Antibody mutations at a helix and strand of a cyanobacterial protein

A tyrosine at the end of a short strand, beside a helix carrying both charged and nonpolar side chains, marked the binding site. The target was a nucleotidyltransferase domain-containing protein from Cyanophyceae, and the binder was an antibody Fv.

Target sequence: MTNSIPYLDYWRKRQQRQQEYHQKLAKAAREKVQEIAELLIAEYPIQKIILFGSLVKGNFHAESDLDLAVAGIPESLYFEALAKVNHISDRPVDLKPLESLDEHFLKKVIATGECIYASDDSDTITGDYHRHQQ

Starting antibody: VH: EVQLVQSGAEVKKPGSSVKVSCKASGGIFSRYVISWVRQAPGQGLEWMGVIILIFGRIDYAQKFQGRVTITADESTSTAYMELSSLRSEDTAVYYCARIGNPIPLHGIHYWGQGTLVTVSS VL: NFMLTQPHSVSESPGKTVTISCTRSSGSSLRSFFQWYQQRPGSAPTTVIYRDTNRPSGVPDRFSGSIDSSSNSASLTISGLKTEDEADYYCQSFDRSVRAYVFGGGTKLTVL

Structure prediction before any mutation:
Amino acid sequence: MTNSIPYLDYWRKRQQRQQEYHQKLAKAAREKVQEIAELLIAEYPIQKIILFGSLVKGNFHAESDLDLAVAGIPESLYFEALAKVNHISDRPVDLKPLESLDEHFLKKVIATGECIYASDDSDTITGDYHRHQQ
Amino acid sequence: EVQLVQSGAEVKKPGSSVKVSCKASGGIFSRYVISWVRQAPGQGLEWMGVIILIFGRIDYAQKFQGRVTITADESTSTAYMELSSLRSEDTAVYYCARIGNPIPLHGIHYWGQGTLVTVSS
Amino acid sequence: NFMLTQPHSVSESPGKTVTISCTRSSGSSLRSFFQWYQQRPGSAPTTVIYRDTNRPSGVPDRFSGSIDSSSNSASLTISGLKTEDEADYYCQSFDRSVRAYVFGGGTKLTVL
């Protein structure tokens, strides 16, 4: 008789728990992205790292990849870098060279992605380097 | 023109706590990495911990684990460091410092003016 | 965990060149960068070298940083020494294995 009311309350609680679970996954994924970025910056002449995909869009889930676009990895070292970042990750890392993206995908990555690192000559330290790309 | 302005000097008794503030300006606070470093009189620089806002991450030096709490308030662009169970050897100048990139590998590029905390009976 | 070792003090005459070493102990072998900070008496530190060799804006080019081929030690070289260079100098690196900043003990530079 009251099963419709307990059913609605049960459904609401399940939705809330699933949302909290996805938020925990996204937080752990962002910590892993930071570790991947540190590896790349320490071991390669990285110029820029842009995080994109579901982690930035807010729909990150258990099967999601880590999507990074990176400038500055020498072409001859790309597969080495890809192997290293996947070795330290518990989920697939899609590592895309910014230099080789087609124009449409590049514009999408820049427009929707989150730049988490950029090197420069003297002003990287300001943290406001992205305004110069506009 | 990044600026880090810290709260004023404090005198504390052993066993109490101190909370030092660090107000940041001149950039996008949510992209800041704020490190805390202290220097006892006549001594070297000692790292205490870091908050990395873009990743929602806080790392503490092992020596201070359990006594130090680092927080931030994005609405006021202010970072905080709280040190509990103060002892006389905690007398030091406490610096907040900004790492210029979201990645801590670059080290510190902007330093606050320092906050003297004196712990005495 | 690694430690960074610096000489306690160095001295040299105005106009000359001094080199301050910073050596990483055995421990974590993960590659990381070296930074150098200058601290004059009564002042907060300032950054003179970051990412091994880079100078922030406003730091004179007579300050230079270098690392050895193993990336296990770093050096700060100050040429054309001026009396205003008299300060304490700290090297620093990031230990990626334990996610901690590590400072050297500092070097007092005296310009005689």

All structures and changes in binding were computed, and none was measured. Antibody residues are labelled VH or VL, target residues carry no chain label, and numbering is sequential along each chain.

1. The first mutant combined VL Y50G and VL P56I, and its predicted binding was far weaker than that of the starting design. Both original residues had rested against the target's Ile125, and VL Tyr50 had hydrogen-bonded to the Asp121 backbone. Glycine has no side chain to supply such contacts, but the mutant could not be placed reliably, and neither mutation was tested alone.

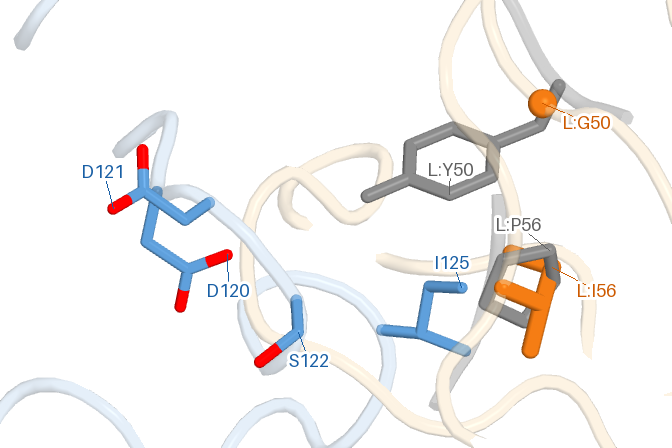
VL Y50G and VL P56I overlaid on the earlier pose near Asp121 and Ile125, with old side chains gray, new ones orange and target residues blue. Each close-up shows one of several predicted models, with close polar atoms joined by dashes; a bond that most other predictions lack is treated as absent in the text.

2. Pairing VH F55Q with VL R51I also made predicted binding far weaker. VH Phe55, in CDR-H2, had lain against Arg30, Gln34 and Ile116, whereas VL Arg51 had only grazed Tyr117 and Ser119. No dependable pose emerged. Losing a ring that spanned helix and strand was a plausible cause, although the VL mutation may have contributed.

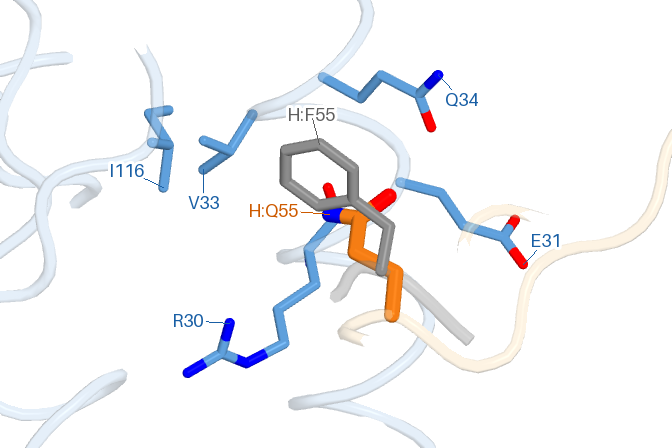
VH F55Q overlaid on the earlier pose near Arg30, Gln34 and Ile116.

3. With VL F94R in CDR-L3, predicted binding was much weaker than at the start. The phenylalanine had just reached Glu38. Arginine might be expected to pair with that acid, but there was no reliable pose to show why it fared poorly.

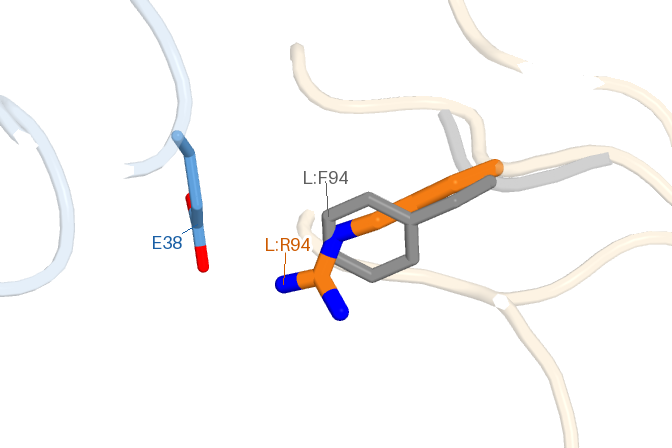
VL F94R overlaid on the earlier pose beside Glu38.

4. VH I52T in CDR-H2 gave stronger predicted binding and became the best design so far. Isoleucine had scarcely met Gln34; threonine, whose hydroxyl suits an amide, packed against it and formed a hydrogen bond. The pose also shifted, adding a salt bridge from VH Arg98 to Asp123 and hydrogen bonds from VH Arg57 to the Glu31 backbone and from the VH Gly100 backbone to Ser122.

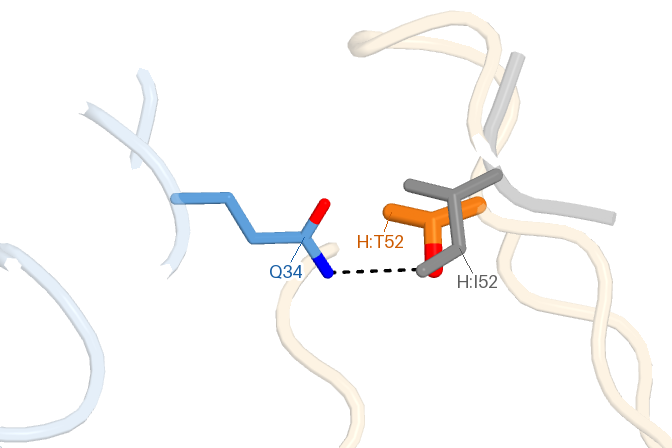
VH I52T beside Gln34.

5. When VL F94R was added to the design carrying VH Thr52, predicted binding was again far weaker. The phenylalanine had still only brushed Glu38, and the mutant gave no trustworthy complex. An opposite charge nearby was evidently not enough.

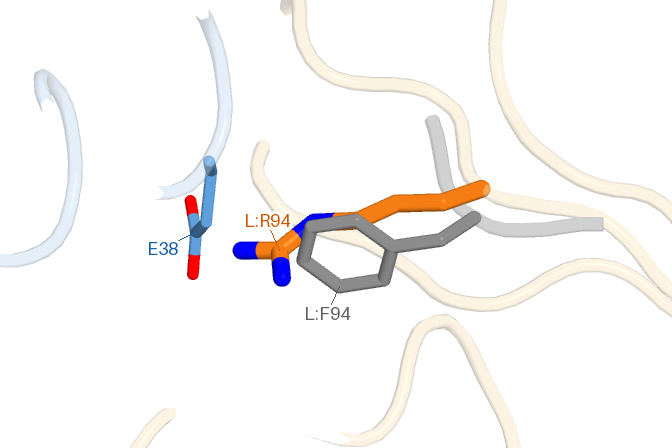
VL F94R and Glu38, shown in the earlier pose.

6. Predicted binding grew stronger with VH H106L in CDR-H3, which joined VH I52T in the best design so far. Histidine had both packed against Tyr117 and hydrogen-bonded to it, and leucine kept only the packing. The recently gained links to Asp123 and Ser122 also disappeared. A nonpolar neighbour may have suited the tyrosine ring, but the contacts alone did not explain the gain.

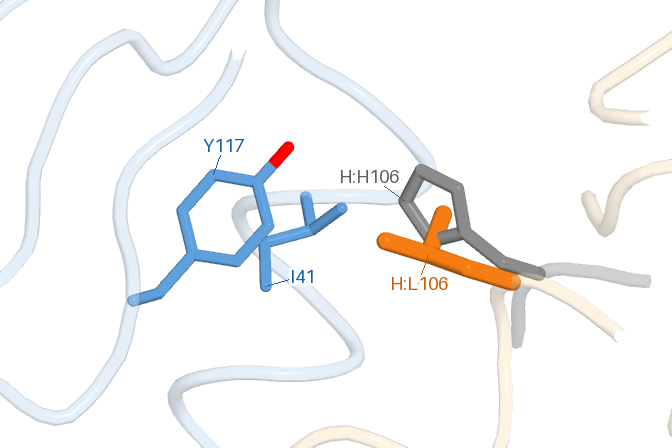
VH H106L near Ile41 and Tyr117.

7. VH N101S left predicted binding about the same and was not kept. Asparagine had leaned on Tyr117, while the shorter serine made no lasting contact. VH Leu106 also left Tyr117, and VH His109 met Ile125. The lost contacts were apparently either minor or compensated.

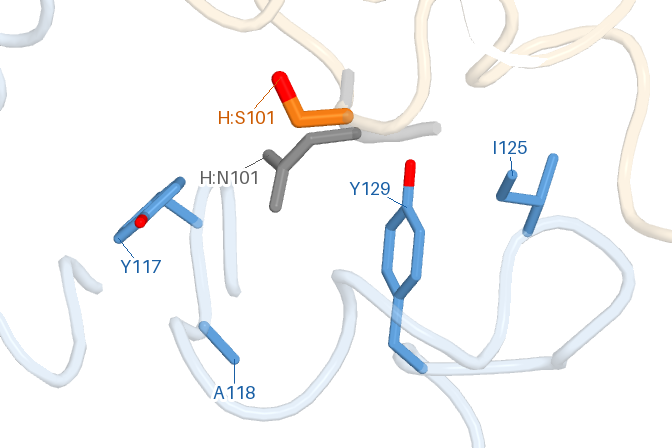
VH N101S near Tyr117, Ala118, Ile125 and Tyr129.

8. The CDR-H3 mutations VH P104K and VH L106Y together made predicted binding far weaker. The proline had lightly touched Gln34 and Glu38, and the leucine had sat against Tyr117. Removing proline may have loosened the loop, or tyrosine may have crowded it; the mutant could not be positioned well enough to tell.

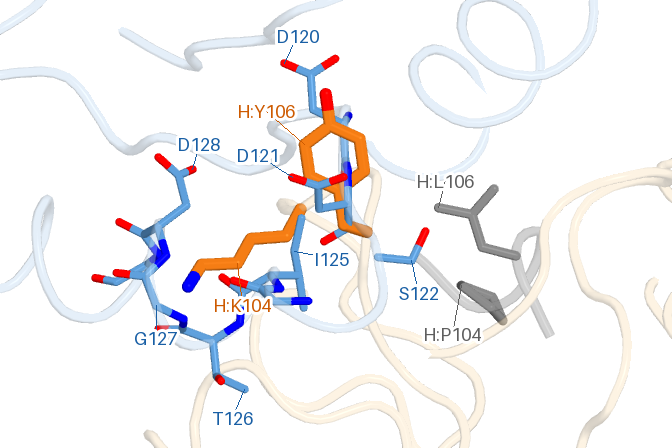
VH P104K and VH L106Y overlaid on the earlier pose, with target residues including Asp121, Ile125 and Tyr129.

9. For VL F33L in CDR-L1, predicted binding was weaker. Phenylalanine had covered both Ile41 and Ala42 on the helix, but leucine reached only Ala42. Although some packing was gained elsewhere, this nonpolar patch seemed to favor the longer reach of the ring.

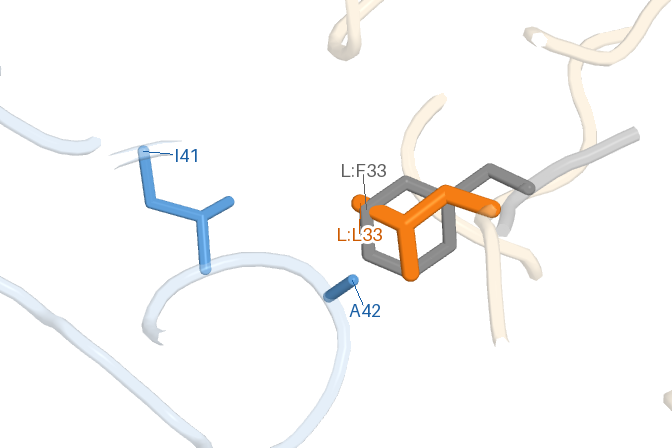
VL F33L beside Ile41 and Ala42.

10. VH G27R in CDR-H1 made no appreciable difference to predicted binding and was set aside. Neither glycine nor arginine held a steady contact with the target, so the added charge appeared to find no partner.

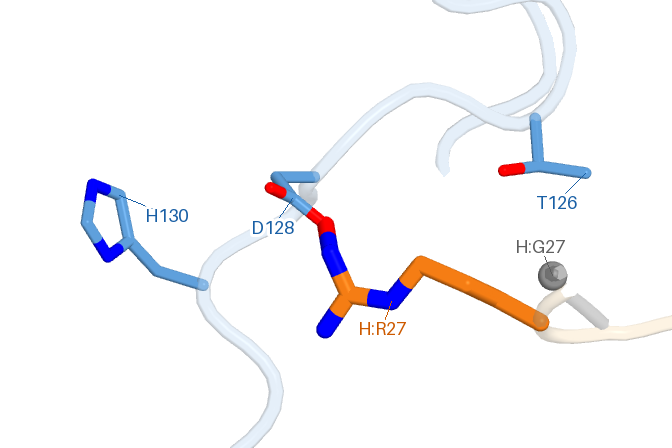
VH G27R with Thr126, Asp128 and His130.

11. A mutant carrying VH N101S and VH P104I roughly matched the best design so far in predicted binding, and neither mutation was retained. In a shifted pose, isoleucine packed against Glu38, which proline had only skimmed. Serine, however, hardly reached Tyr117, and VH Phe55 lost Arg30, so gains and losses may have cancelled.

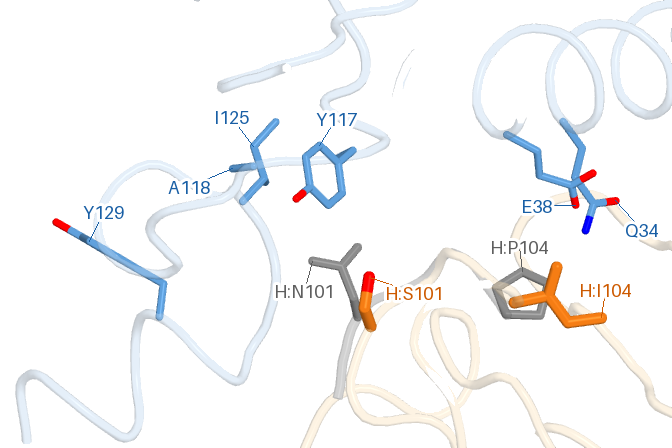
VH N101S and VH P104I near Gln34, Glu38 and Tyr117.

12. After VH L105I in CDR-H3, predicted binding was essentially unchanged, and leucine stayed. Isoleucine preserved the packing against Ile41 and Ala42 and added Glu38, while VH Arg57 lost touch with Glu35. The patch seemed to accept either of these equally sized aliphatic side chains.

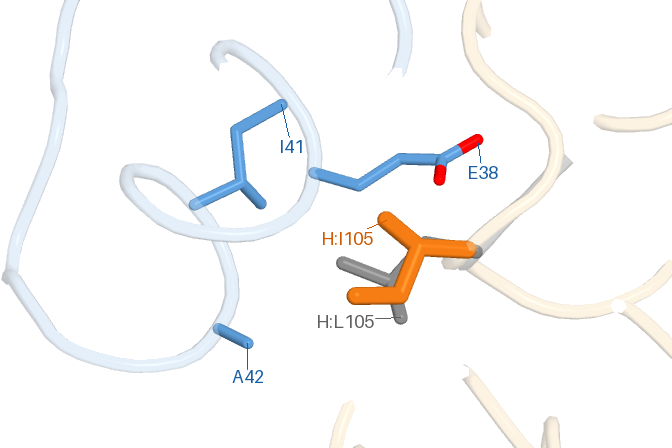
VH L105I beside Glu38, Ile41 and Ala42.

13. VH F55S led to far weaker predicted binding. The ring had been seated among Arg30, Val33, Gln34 and Ile116, whereas serine touched only Glu31. The pose moved, and although new contacts formed elsewhere, VH Thr52, VH Gly56 and VH Arg57 lost their hydrogen bonds to the target. This suggested that the ring also held the surrounding loop in place.

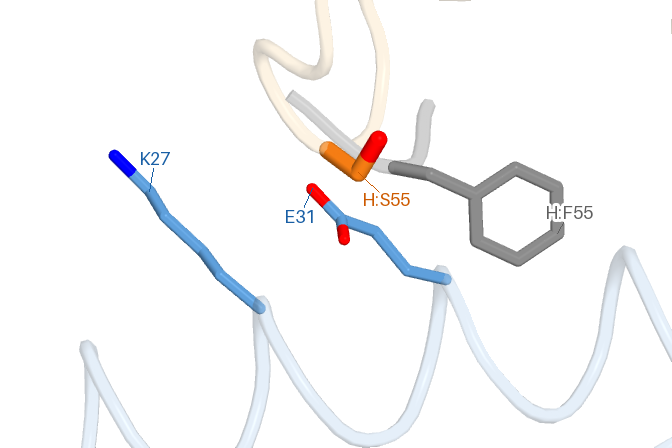
VH F55S near Lys27 and Glu31, with the old binder overlaid on the new pose.

14. Combining VH F55L with VL F94H weakened predicted binding greatly. The original phenylalanines had respectively occupied the site around Val33 and Ile116 and grazed Glu38. Leucine may have filled the first site too poorly, but with no credible pose and two mutations at once, the cause remained uncertain.

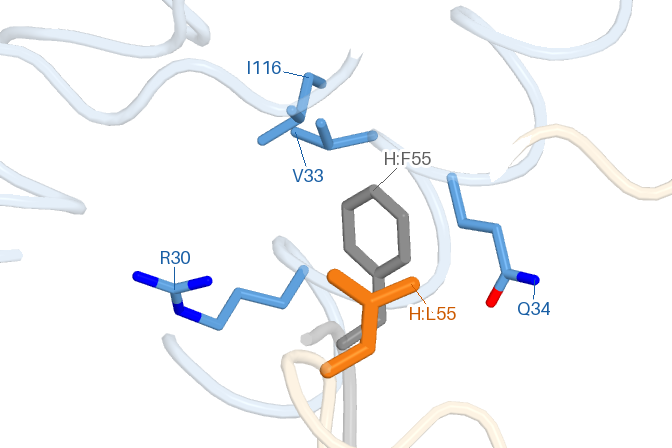
VH F55L overlaid on the earlier pose near Arg30, Val33, Gln34 and Ile116.

15. Combining VH I99S with VL F94R strengthened predicted binding, and both entered the best design so far. Where phenylalanine had only brushed Glu38, VL Arg94 packed against it and formed a salt bridge. VH Arg57 traded its backbone hydrogen bond with Glu31 for a salt bridge, and VH Thr52 lost its hydrogen bond to Gln34. VH position 99 had no steady target contact before or after. Since VL F94R had fared badly twice, the smaller VH Ser99, the intervening VH H106L mutation or both may have helped accommodate the arginine.

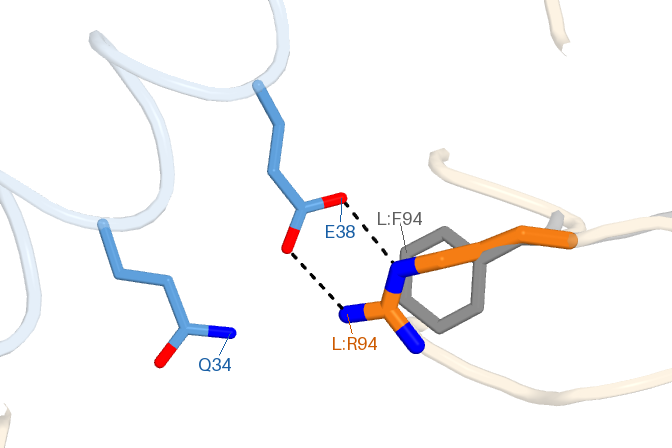
VL F94R near Gln34 and Glu38.

16. Predicted binding became far weaker with VH F55W. Tryptophan retained the contacts with Arg30, Gln34 and Ile116 but missed Val33, and VH Asn101 parted from Tyr117. The larger ring probably fitted less well, though these modest changes did not fully account for so large a drop.

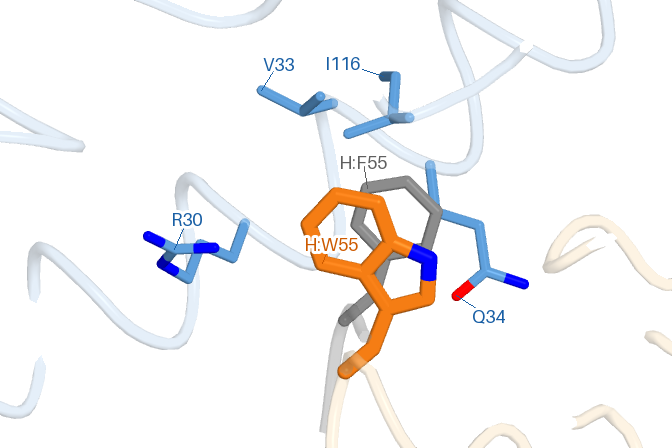
VH F55W among Arg30, Val33, Gln34 and Ile116.

17. The VH T52Y mutant showed weaker predicted binding. Tyrosine lay against Gln34 as threonine had, but VH Ile54 lost Ile116, and VH Phe55 lost both Val33 and Ile116. The added bulk may have lifted these neighbours away from the target.

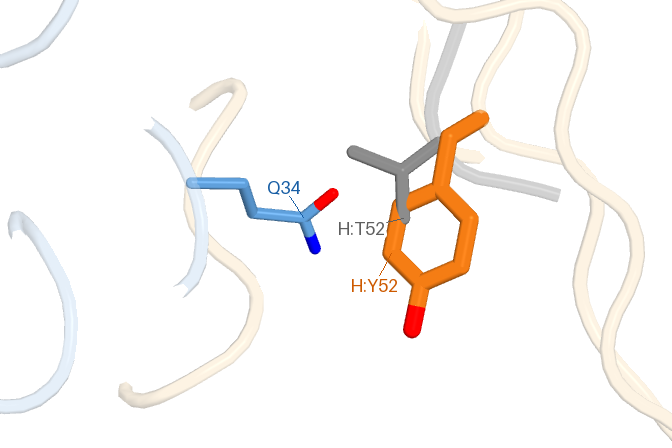
VH T52Y next to Gln34.

The best design overall was mutant 15, carrying VH I52T, VH I99S, VH H106L and VL F94R. Its predicted binding was far stronger than that of the starting antibody, and its interface was modelled with confidence.

Final antibody: VH: EVQLVQSGAEVKKPGSSVKVSCKASGGIFSRYVISWVRQAPGQGLEWMGVITLIFGRIDYAQKFQGRVTITADESTSTAYMELSSLRSEDTAVYYCARSGNPIPLLGIHYWGQGTLVTVSS VL: NFMLTQPHSVSESPGKTVTISCTRSSGSSLRSFFQWYQQRPGSAPTTVIYRDTNRPSGVPDRFSGSIDSSSNSASLTISGLKTEDEADYYCQSRDRSVRAYVFGGGTKLTVL

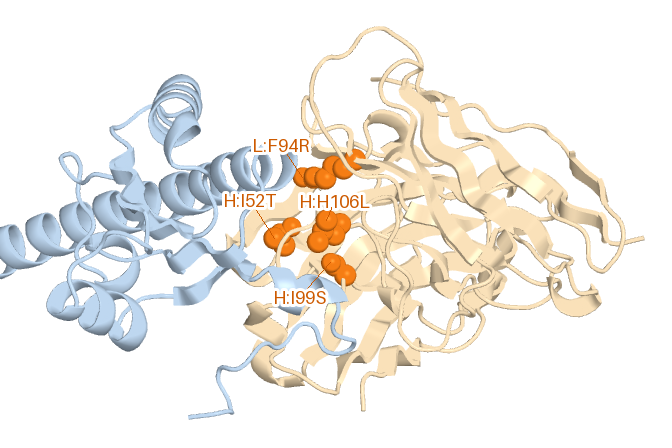
The whole final complex, with the target pale blue, the binder pale orange and side chains that differ from the start as orange spheres.

Taken together, the predictions favored phenylalanine at VH 55, spanning the target's helix at Arg30, Val33 and Gln34 and its strand at Ile116, with a small polar threonine nearby at VH 52. Farther along the helix, Ile41 and Ala42 favored nonpolar cover: an aromatic ring at VL 33 and either leucine or isoleucine at VH 105. VH Ile103, never varied, linked that patch to Tyr117. Leucine was preferred to histidine at VH 106, although it was not among the final design's main contacts.

Arginines at VH 57, VL 94 and VL 96 paired with the helix's Glu31, Glu38 and Glu43, but VL Arg94 was favored only alongside VH Ser99 and VH Leu106. The predictions argued against shrinking or enlarging VH Phe55, adding bulk at VH 52 and shortening VL Phe33. They also disfavored the paired replacements at VL 50 and 56 and at VH 104 and 106, where the share of each mutation remained unknown.